Side-chain requirements of a nanobody against an archaeal PIG-L family deacetylase

The site on this archaeal PIG-L family deacetylase mixes nonpolar strand residues with lysines, arginines and polar loops, so a binder must cover greasy surface while accommodating the charges around it. All structures and outcomes here are computed predictions, and none has been tested experimentally.

Target sequence, possibly a single domain: MKETVLVIAAHNDDQIIGAGGVLAKYAKQGKRIVTIVCSFGVVSHPHLRAEVIKKCRLEECKKADGLLGFAETIYLGLKESKFKDEFKKEAVRERIKDILKKEKPRMIFTHGLDDFHPDHKEVYNFVESIISKNQINCPVFSFDVWSVVKLRKRDLPKMVVNIDDTFGLKMKAILLHESQFSVWMIGMWLLLWKVILKDWLSGKLYGHKYAEVFYRLR

Starting nanobody: QVQLVESGGGLVQPGGSLRLSCAASGITSDNNIMGWYRQAPGKQRELVARSSSFGLIQYADSVKGRFTISRDNDKSTVYLQMNSLKPEDTAVYYCNIEEFDWDKPEPQNSWGQGTQVTVSS

Folding the sequences together gives this model.
């Protein structure tokens, strides 16, 4: 039986930006990588119809999953900016519970406490709530997408992964998503630079060229 | 029930090295985190290093660069190579395993009896 690694991410790309290096390593080892994406992020292209954006995002996700060897991406279709209310819905909670029962993941990656994006915070809050209710019995780690360098994070246990061998795949997968978003080009380039710098600095601190750092939530 | 047997402790001079071993038996879940904690007299038990069955490794900042954790999943054994030992490393070192099993409501923790490491001139 393949061992499942589950990711719970707010938007498409978040799992690759935050954990693409380690997830690519696990995929190469034959592990089953499954991502729950809470929403499509269609708001990012106000000039295009939502159905056109959704189709483009699905194609980009298929290409990135194929490149990285990821098994499945499950879209929940939650309303952007409304995650707090969406997670209160019994149907949403039961769907996530059913995925957890089916997959019985060996570990989970999700958003961290210090991410300043509101949707990312709501995903963090939801995952913490299911941990506190003992509905997850595996290690849970957090990654960063939109956070400033925070001294506060040094109080949490951190896990470091060498990604020298998969950093290139991570970058290619990120750029597969960026080719479709001209409106977001400046913001996405700033995020990409931040990711490169963070992974490089983390690598130098721990004796590697590139590293990803995760904080243990469970 | 899980049994953890530590070995390799002892007395060493500053700058010396020791290698701790912890052999586990009765493990019920191959999804686990094994590692080392230490407790000096009058202080709280603190993490030293731990390794997951999936290869994620954590070190306390105070031992990073001096200690190396490794594990042999086939023998259910975790090792701690301690180099450049300092008097402040003096403590009882405890092996720990945290087991994760979806058939149980929460993670299960087990501890060894501890092994004394003393660094003094």
């Amino acid at each position: 039986m393949k061992e499942t690694v589950l990711v719970i991410a707010a938007h498409n790309d978040d799992q690759i930006i935050g954990a693409g290096g380690v997830l690519a390593k696990y995929a190469k080892q034959g592990k089953r990588i499954v991502t729950i994406v809470c929403s499509f992020g269609v708001v990012s292209h106000p000039h295009l119809r939502a159905e056109v954006i959704k189709k483009c995002r699905l194609e980009e996700c298929k290409k990135a999953d194929g490149l990285l060897g990821f098994a499945e991406t499950i879209y929940l279709g939650l309303k952007e900016s409304k995650f707090k209310d969406e997670f209160k819905k019994e149907a949403v909670r039961e769907r996530i519970k059913d995925i957890l029962k089916k997959e019985k993941p060996r570990m989970i990656f999700t958003h961290g406490l210090d991410d300043f994006h509101p949707d990312h915070k709501e995903v963090y809050n939801f995952v913490e709530s299911i941990i506190s209710k003992n509905q997850i019995n595996c290690p849970v780690f957090s990654f960063d997408v939109w956070s400033v360098v925070k001294l506060r994070k040094r109080d949490l246990p951190k896990m470091v992964v060498n990604i020298d061998d998969t950093f290139g795949l991570k970058m290619k997968a990120i750029l597969l998503h960026e080719s479709q978003f001209s409106v977001w080009m400046i913001g996405m380039w700033l995020l990409l630079w931040k990711v490169i710098l963070k992974d490089w600095l983390s690598g130098k601190l721990y004796g590697h060229k590139y590293a990803e750092v995760f904080y243990r939530l469970r | 029930q899980v049994q953890l047997v530590e070995s390799g402790g002892g007395l060493v001079q500053p700058g010396g090295s020791l290698r701790l071993s912890c052999a586990a038996s009765g493990i019920t879940s191959d999804n686990n985190i094994m590692g080392w904690y230490r407790q000096a007299p009058g202080k709280q038990r603190e993490l030293v290093a731990r390794s997951s069955s999936f290869g994620l490794i954590q070190y306390a900042d105070s031992v990073k660069g001096r200690f190396t954790i490794s594990r042999d999943n086939d023998k259910s054994t975790v090792y701690l190579q301690m180099n450049s030992l300092k008097p402040e490393d003096t403590a009882v070192y405890y092996c720990n395993i945290e087991e994760f099993d979806w058939d149980k409501p929460e993670p299960q923790n087990s501890w060894g009896q501890g092994t004394q490491v003393t660094v003094s001139s």

Numbering is sequential along each chain rather than by an antibody scheme. Each step mutates the incumbent, the best design so far, and is compared with it. Residues belong to the binder unless labelled as the target's.

Step 1 makes F54E in CDR2. F54 lies against target E3, V5, K31, R106 and M107, and its backbone hydrogen-bonds to target Y26. The variant is predicted to bind far worse and has no reliable pose. Glutamate probably suits the partly nonpolar pocket poorly, despite nearby positive charges.

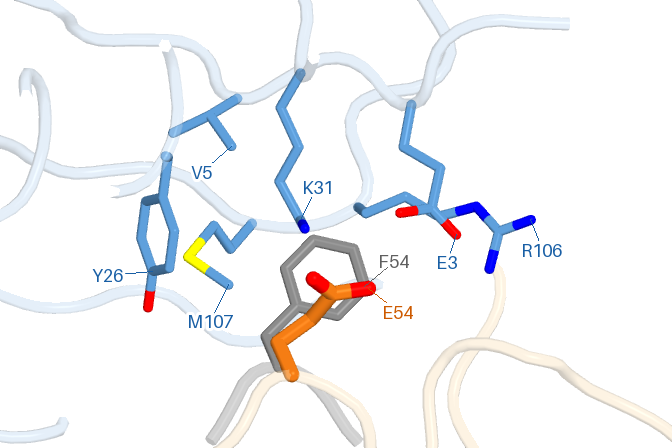
F54E overlaid on the incumbent's pose near target V5, Y26 and M107, with the old side chain gray, the new orange and target residues blue. Throughout, dashed lines are the polar contacts of just the one model drawn; the description keeps to bonds found in a majority of the models.

Step 2 makes L56Q/F100Q. L56 in CDR2 touches target M107, F141, M159 and V161, while F100 in CDR3 covers target N137, C138 and P139. Predicted binding is much weaker, with no dependable placement. Both mutations make nonpolar contacts polar, and either could be responsible.

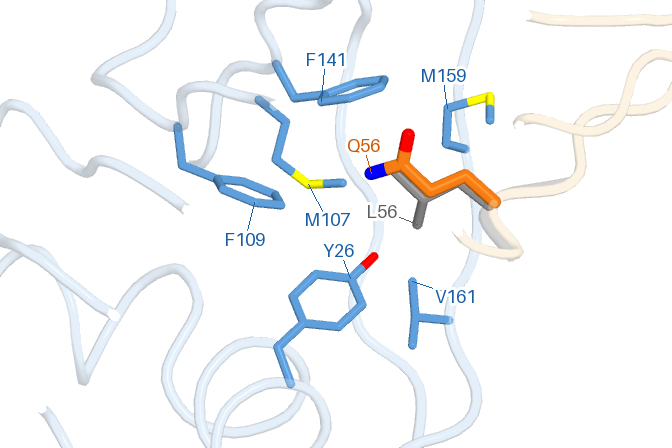
L56Q overlaid on the incumbent's pose near target M107, F141, M159 and V161.

Step 3 makes G55D/K104A. G55 in CDR2 has no consistent contact, and K104 in CDR3 hydrogen-bonds through its backbone to target N137. The pair is predicted to bind better and becomes the incumbent. A104 keeps that bond, D55 grazes target Q29, V160 and V161, and W102 and E106 each lose a hydrogen bond. These contacts do not explain the gain.

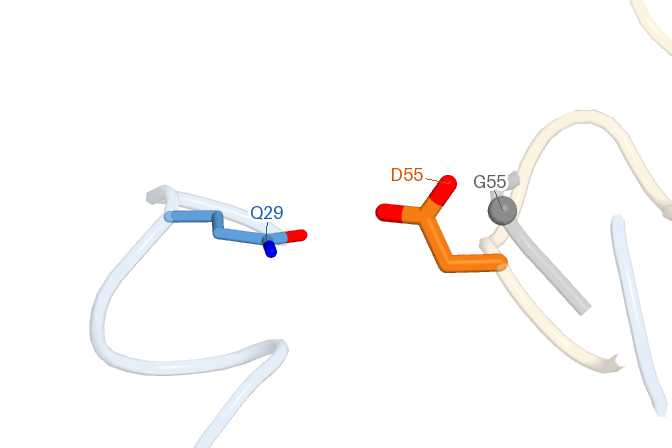
G55D beside target Q29.

Step 4 makes Q58L in CDR2, where glutamine rests on target P157, K158 and M159. Predicted binding is weaker. Leucine loses target M159 and L56 loses target F214, although I33 and W102 gain contacts. The branched side chain may fit this strand less well.

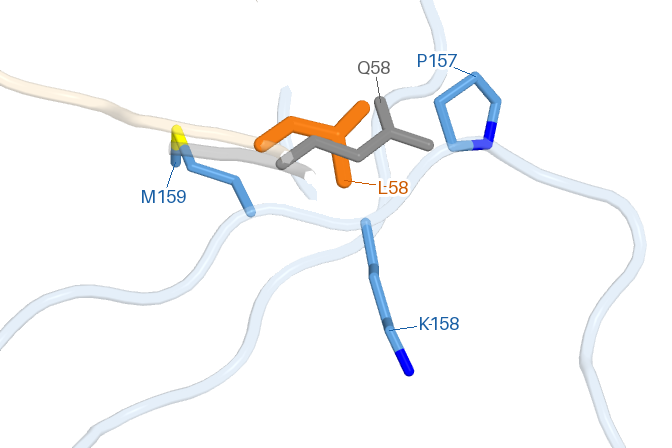
Q58L with target P157, K158 and M159.

Step 5 makes R50Y/F100T. R50 in CDR2 sits near the like charge of target R216, and F100 touches target C138 and P139. The variant is predicted to bind far worse, and its pose is uncertain. Any relief of repulsion may be outweighed by an ill-fitting tyrosine or lost nonpolar cover.

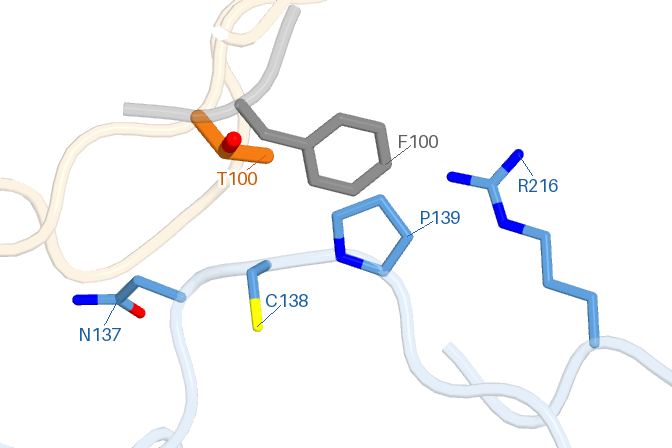
F100T with target N137, C138, P139 and R216.

Step 6 makes D30Y/D101E. D30 in CDR1 forms a salt bridge with target R106 near target E3, while D101 in CDR3 brushes target N137. Predicted binding is much weaker. Y30 only skims target R106, E101 remains marginal, and W102 loses target I136. The missing salt bridge is a plausible cause, though not isolated.

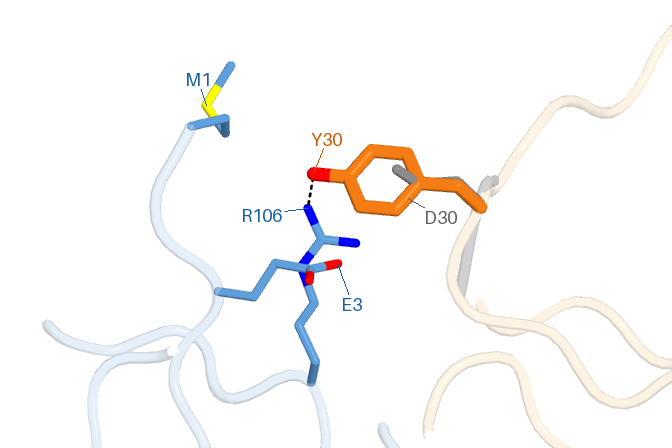
D30Y with target M1, E3 and R106.

Step 7 makes I33F in CDR1, where isoleucine just reaches target R216. The variant is predicted to bind better and is carried forward. F33 contacts target P139, F141, M159 and R216, suggesting that the ring fills space that isoleucine leaves open.

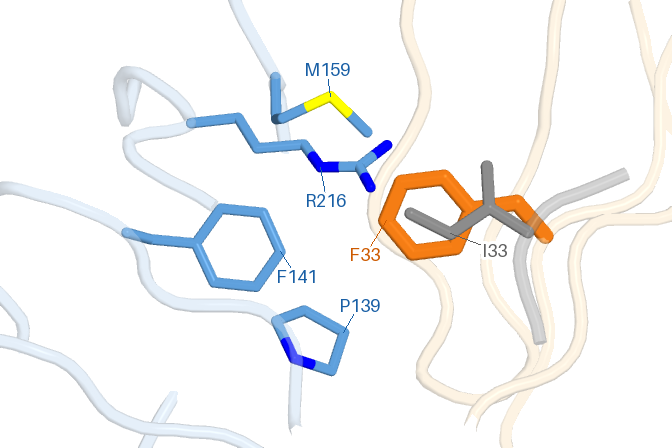
I33F with target P139, F141, M159 and R216.

Step 8 makes D55I/Q58W. D55 lightly touches target K25, Q29, V160 and V161, and Q58 lies on target P157 and M159. Predicted binding is far weaker, with no trustworthy pose. Lost polarity at 55 or crowding at 58 could account for this.

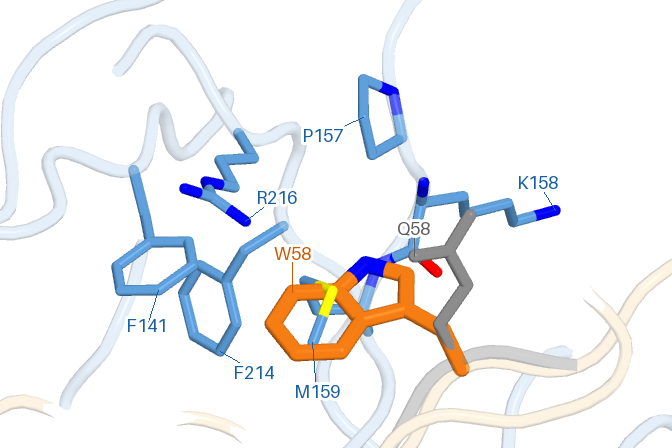
Q58W overlaid on the incumbent's pose near target P157, K158 and M159.

Step 9 makes F54W, in the pocket of target E3, V5, Y26, K31, R106 and M107. Predicted binding is about unchanged, and F54 stays. Tryptophan reproduces the same contacts, so the larger ring apparently fits but adds nothing.

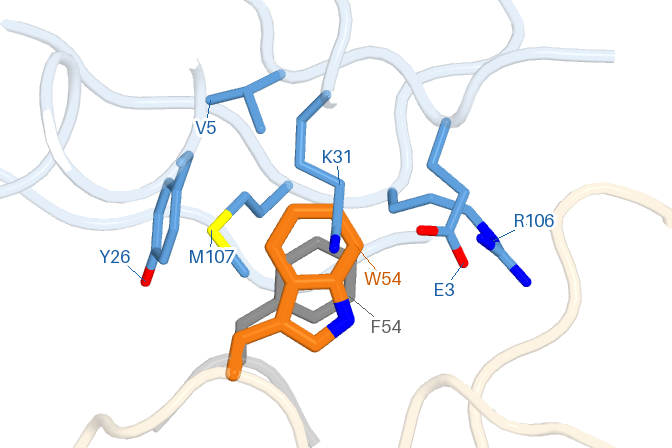
F54W among target E3, V5, Y26, K31, R106 and M107.

Step 10 makes L56W, where leucine meets target M107, F141, M159, V161 and F214. The variant is predicted to bind much worse. Of these, W56 retains only F141 and M159, and F54 loses target E3, V5 and its bond to target Y26. The bulky ring probably unseats CDR2.

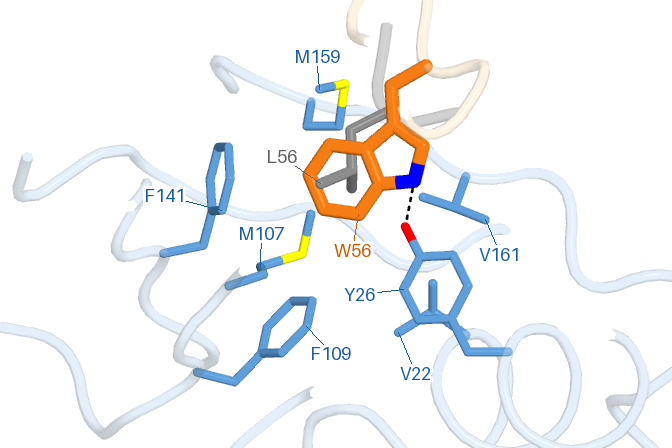
L56W with target M107, F141, M159 and V161.

Step 11 makes D30N/F54I, altering the salt bridge to target R106 and the ring in the adjoining pocket. Predicted binding is weaker. N30 offers only a backbone hydrogen bond to target R106, and I54 keeps target Y26, R106 and M107 but loses E3, V5 and K31. Either loss may outweigh new contacts, including a salt bridge from D55 to target K25.

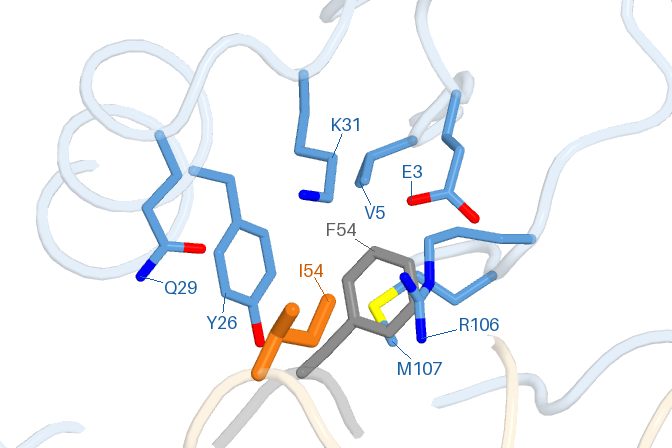
F54I with target V5, Y26, K31, R106 and M107.

Step 12 makes F100I/E106P in CDR3. F100 touches target C138 and P139, while E106 has no lasting contact. The pair is predicted to bind better and becomes the incumbent. I100 touches only target P139, and P106 remains free of steady contacts. Elsewhere, D55 gains a hydrogen bond to target Q29 and D103 meets target K104, while F33 leaves target P139. Proline may stiffen the loop usefully, but neither mutation is tested alone.

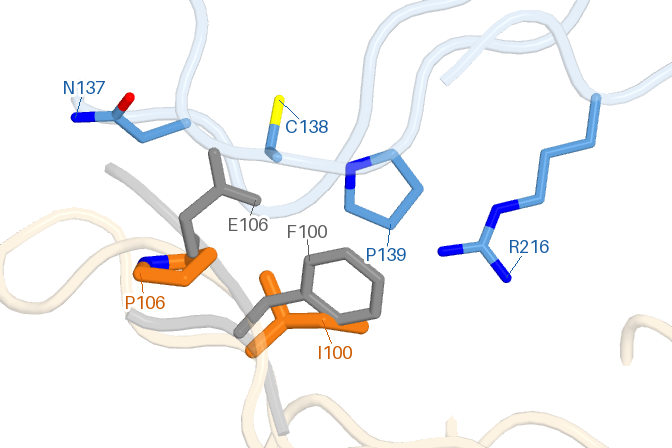
F100I/E106P with target N137, C138, P139 and R216.

Step 13 makes F33K/D55P. F33 rests on target M159 and R216, while D55 touches target K25 and hydrogen-bonds to target Q29. Predicted binding is much weaker, and no pose is reliable. Lysine may repel target R216, and proline may distort CDR2.

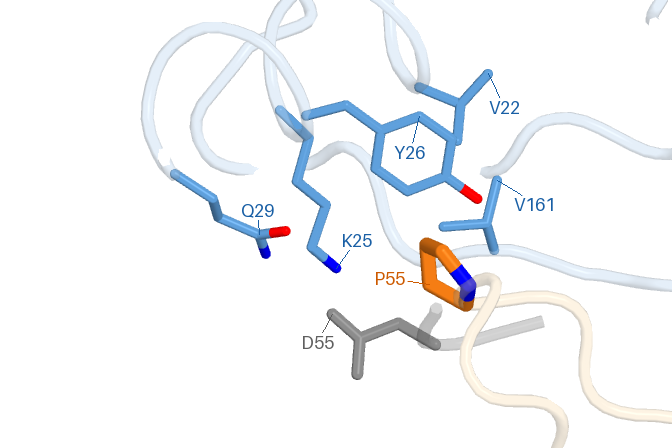
D55P overlaid on the incumbent's pose near target K25, Y26 and Q29.

Step 14 makes F54W/D103N. F54 occupies its pocket by target Y26, and D103 in CDR3 forms a salt bridge with target K104. The variant is predicted to bind far worse and cannot be placed with confidence. Because F54W alone was neutral, suspicion falls on the lost charge, although the incumbent has since changed.

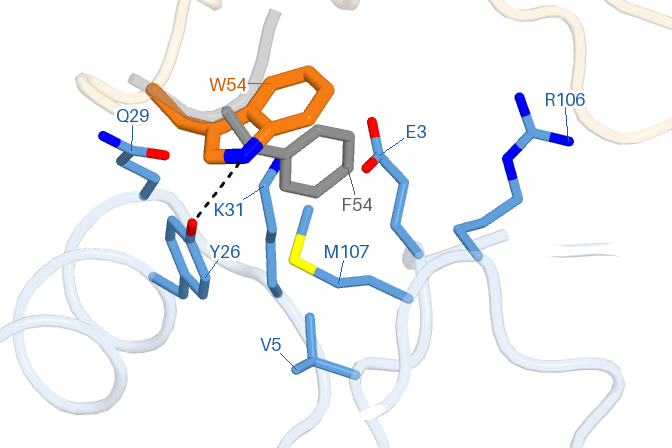
F54W with target V5, Y26, K31, R106 and M107.

Step 15 makes F33D/I57T. F33 covers target M159 and R216, and I57 in CDR2 pairs backbone to backbone with target V160. Predicted binding is far weaker. T57 preserves the pairing, and D33 forms a salt bridge with target R216 but loses target M159. The ion pair may be a poor substitute for aromatic packing, though threonine could also contribute.

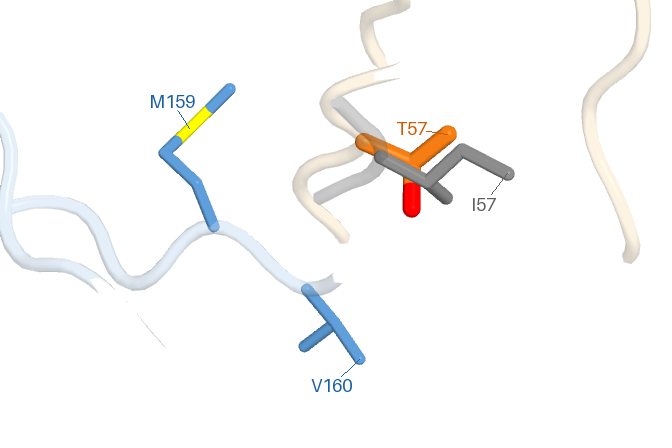
I57T beside target M159 and V160.

Step 16 makes D55N/I57V, at the contacts with target K25 and Q29 and the backbone bond to target V160. The variant is predicted to bind much worse. V57 keeps its bond, whereas N55 loses target K25 and only grazes target Q29, V160 and V161. The charge at 55 may matter, but a cost from valine cannot be excluded.

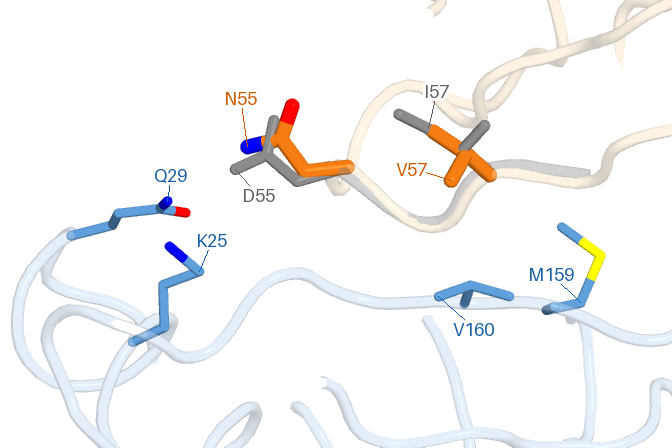
D55N/I57V with target K25, Q29, M159 and V160.

Step 17 makes F54K, replacing the ring amid target E3, V5, Y26, K31, R106 and M107. Predicted binding is much weaker, with an uncertain pose. As with glutamate, burying a charge is probably costly, and target K31 and R106 may add repulsion.

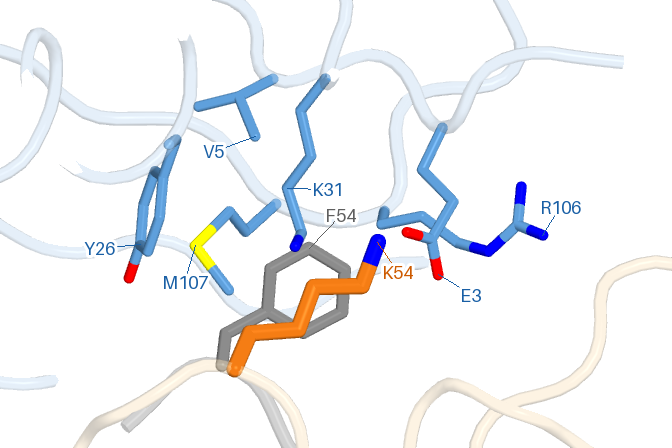
F54K overlaid on the incumbent's pose near target E3, Y26, K31 and R106.

Step 18 makes F33P/F54R, replacing the ring on target M159 and R216 and the ring beside target Y26. The variant is predicted to bind far worse and has no dependable pose. Lost aromatic packing at either site could explain this.

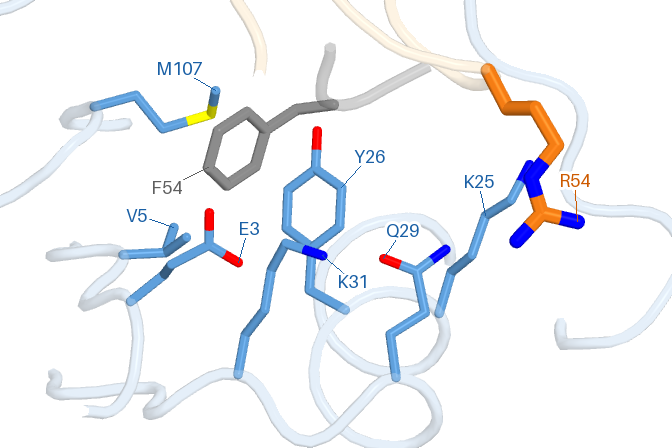
F54R overlaid on the incumbent's pose near target E3, V5, Y26, K31 and M107.

The best design is the incumbent from step 12, carrying I33F/G55D/F100I/K104A/E106P. It is predicted to bind far better than the start, with a confidently modelled interface.

Final nanobody: QVQLVESGGGLVQPGGSLRLSCAASGITSDNNFMGWYRQAPGKQRELVARSSSFDLIQYADSVKGRFTISRDNDKSTVYLQMNSLKPEDTAVYYCNIEEIDWDAPPPQNSWGQGTQVTVSS

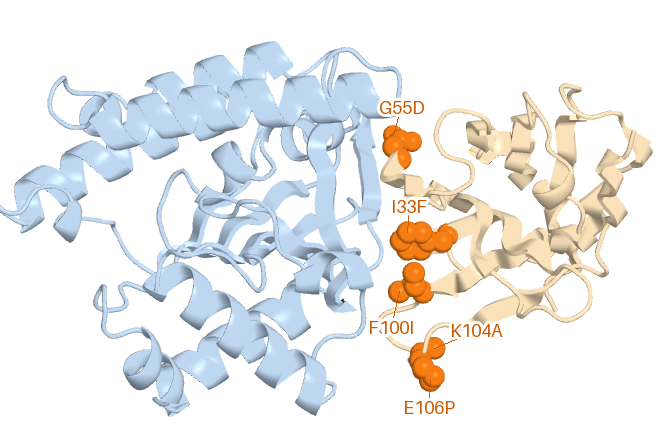
The final complex, with the target pale blue, the binder pale orange and side chains that differ from the start as orange spheres.

The predictions favor a nonpolar core of closely matched size: an aromatic ring at 54 by target V5, Y26 and M107, leucine at 56 on target M107, F141 and M159, and phenylalanine at 33 over target M159 and R216. Beside these, I57 pairs with the backbone of target V160, and glutamine at 58 is preferred to leucine. In CDR3, I100 covers target P139, while the never-mutated W102 spans target L100, K104, P105 and I136 to C138.

Around this core, the predictions favor keeping aspartates at 30, 55 and 103, facing target R106, K25/Q29 and K104 respectively, although that evidence comes from paired mutations. They argue most directly against charge at 54 and tryptophan at 56, and more tentatively against charge or proline at 33 and polar side chains at 56 and 100.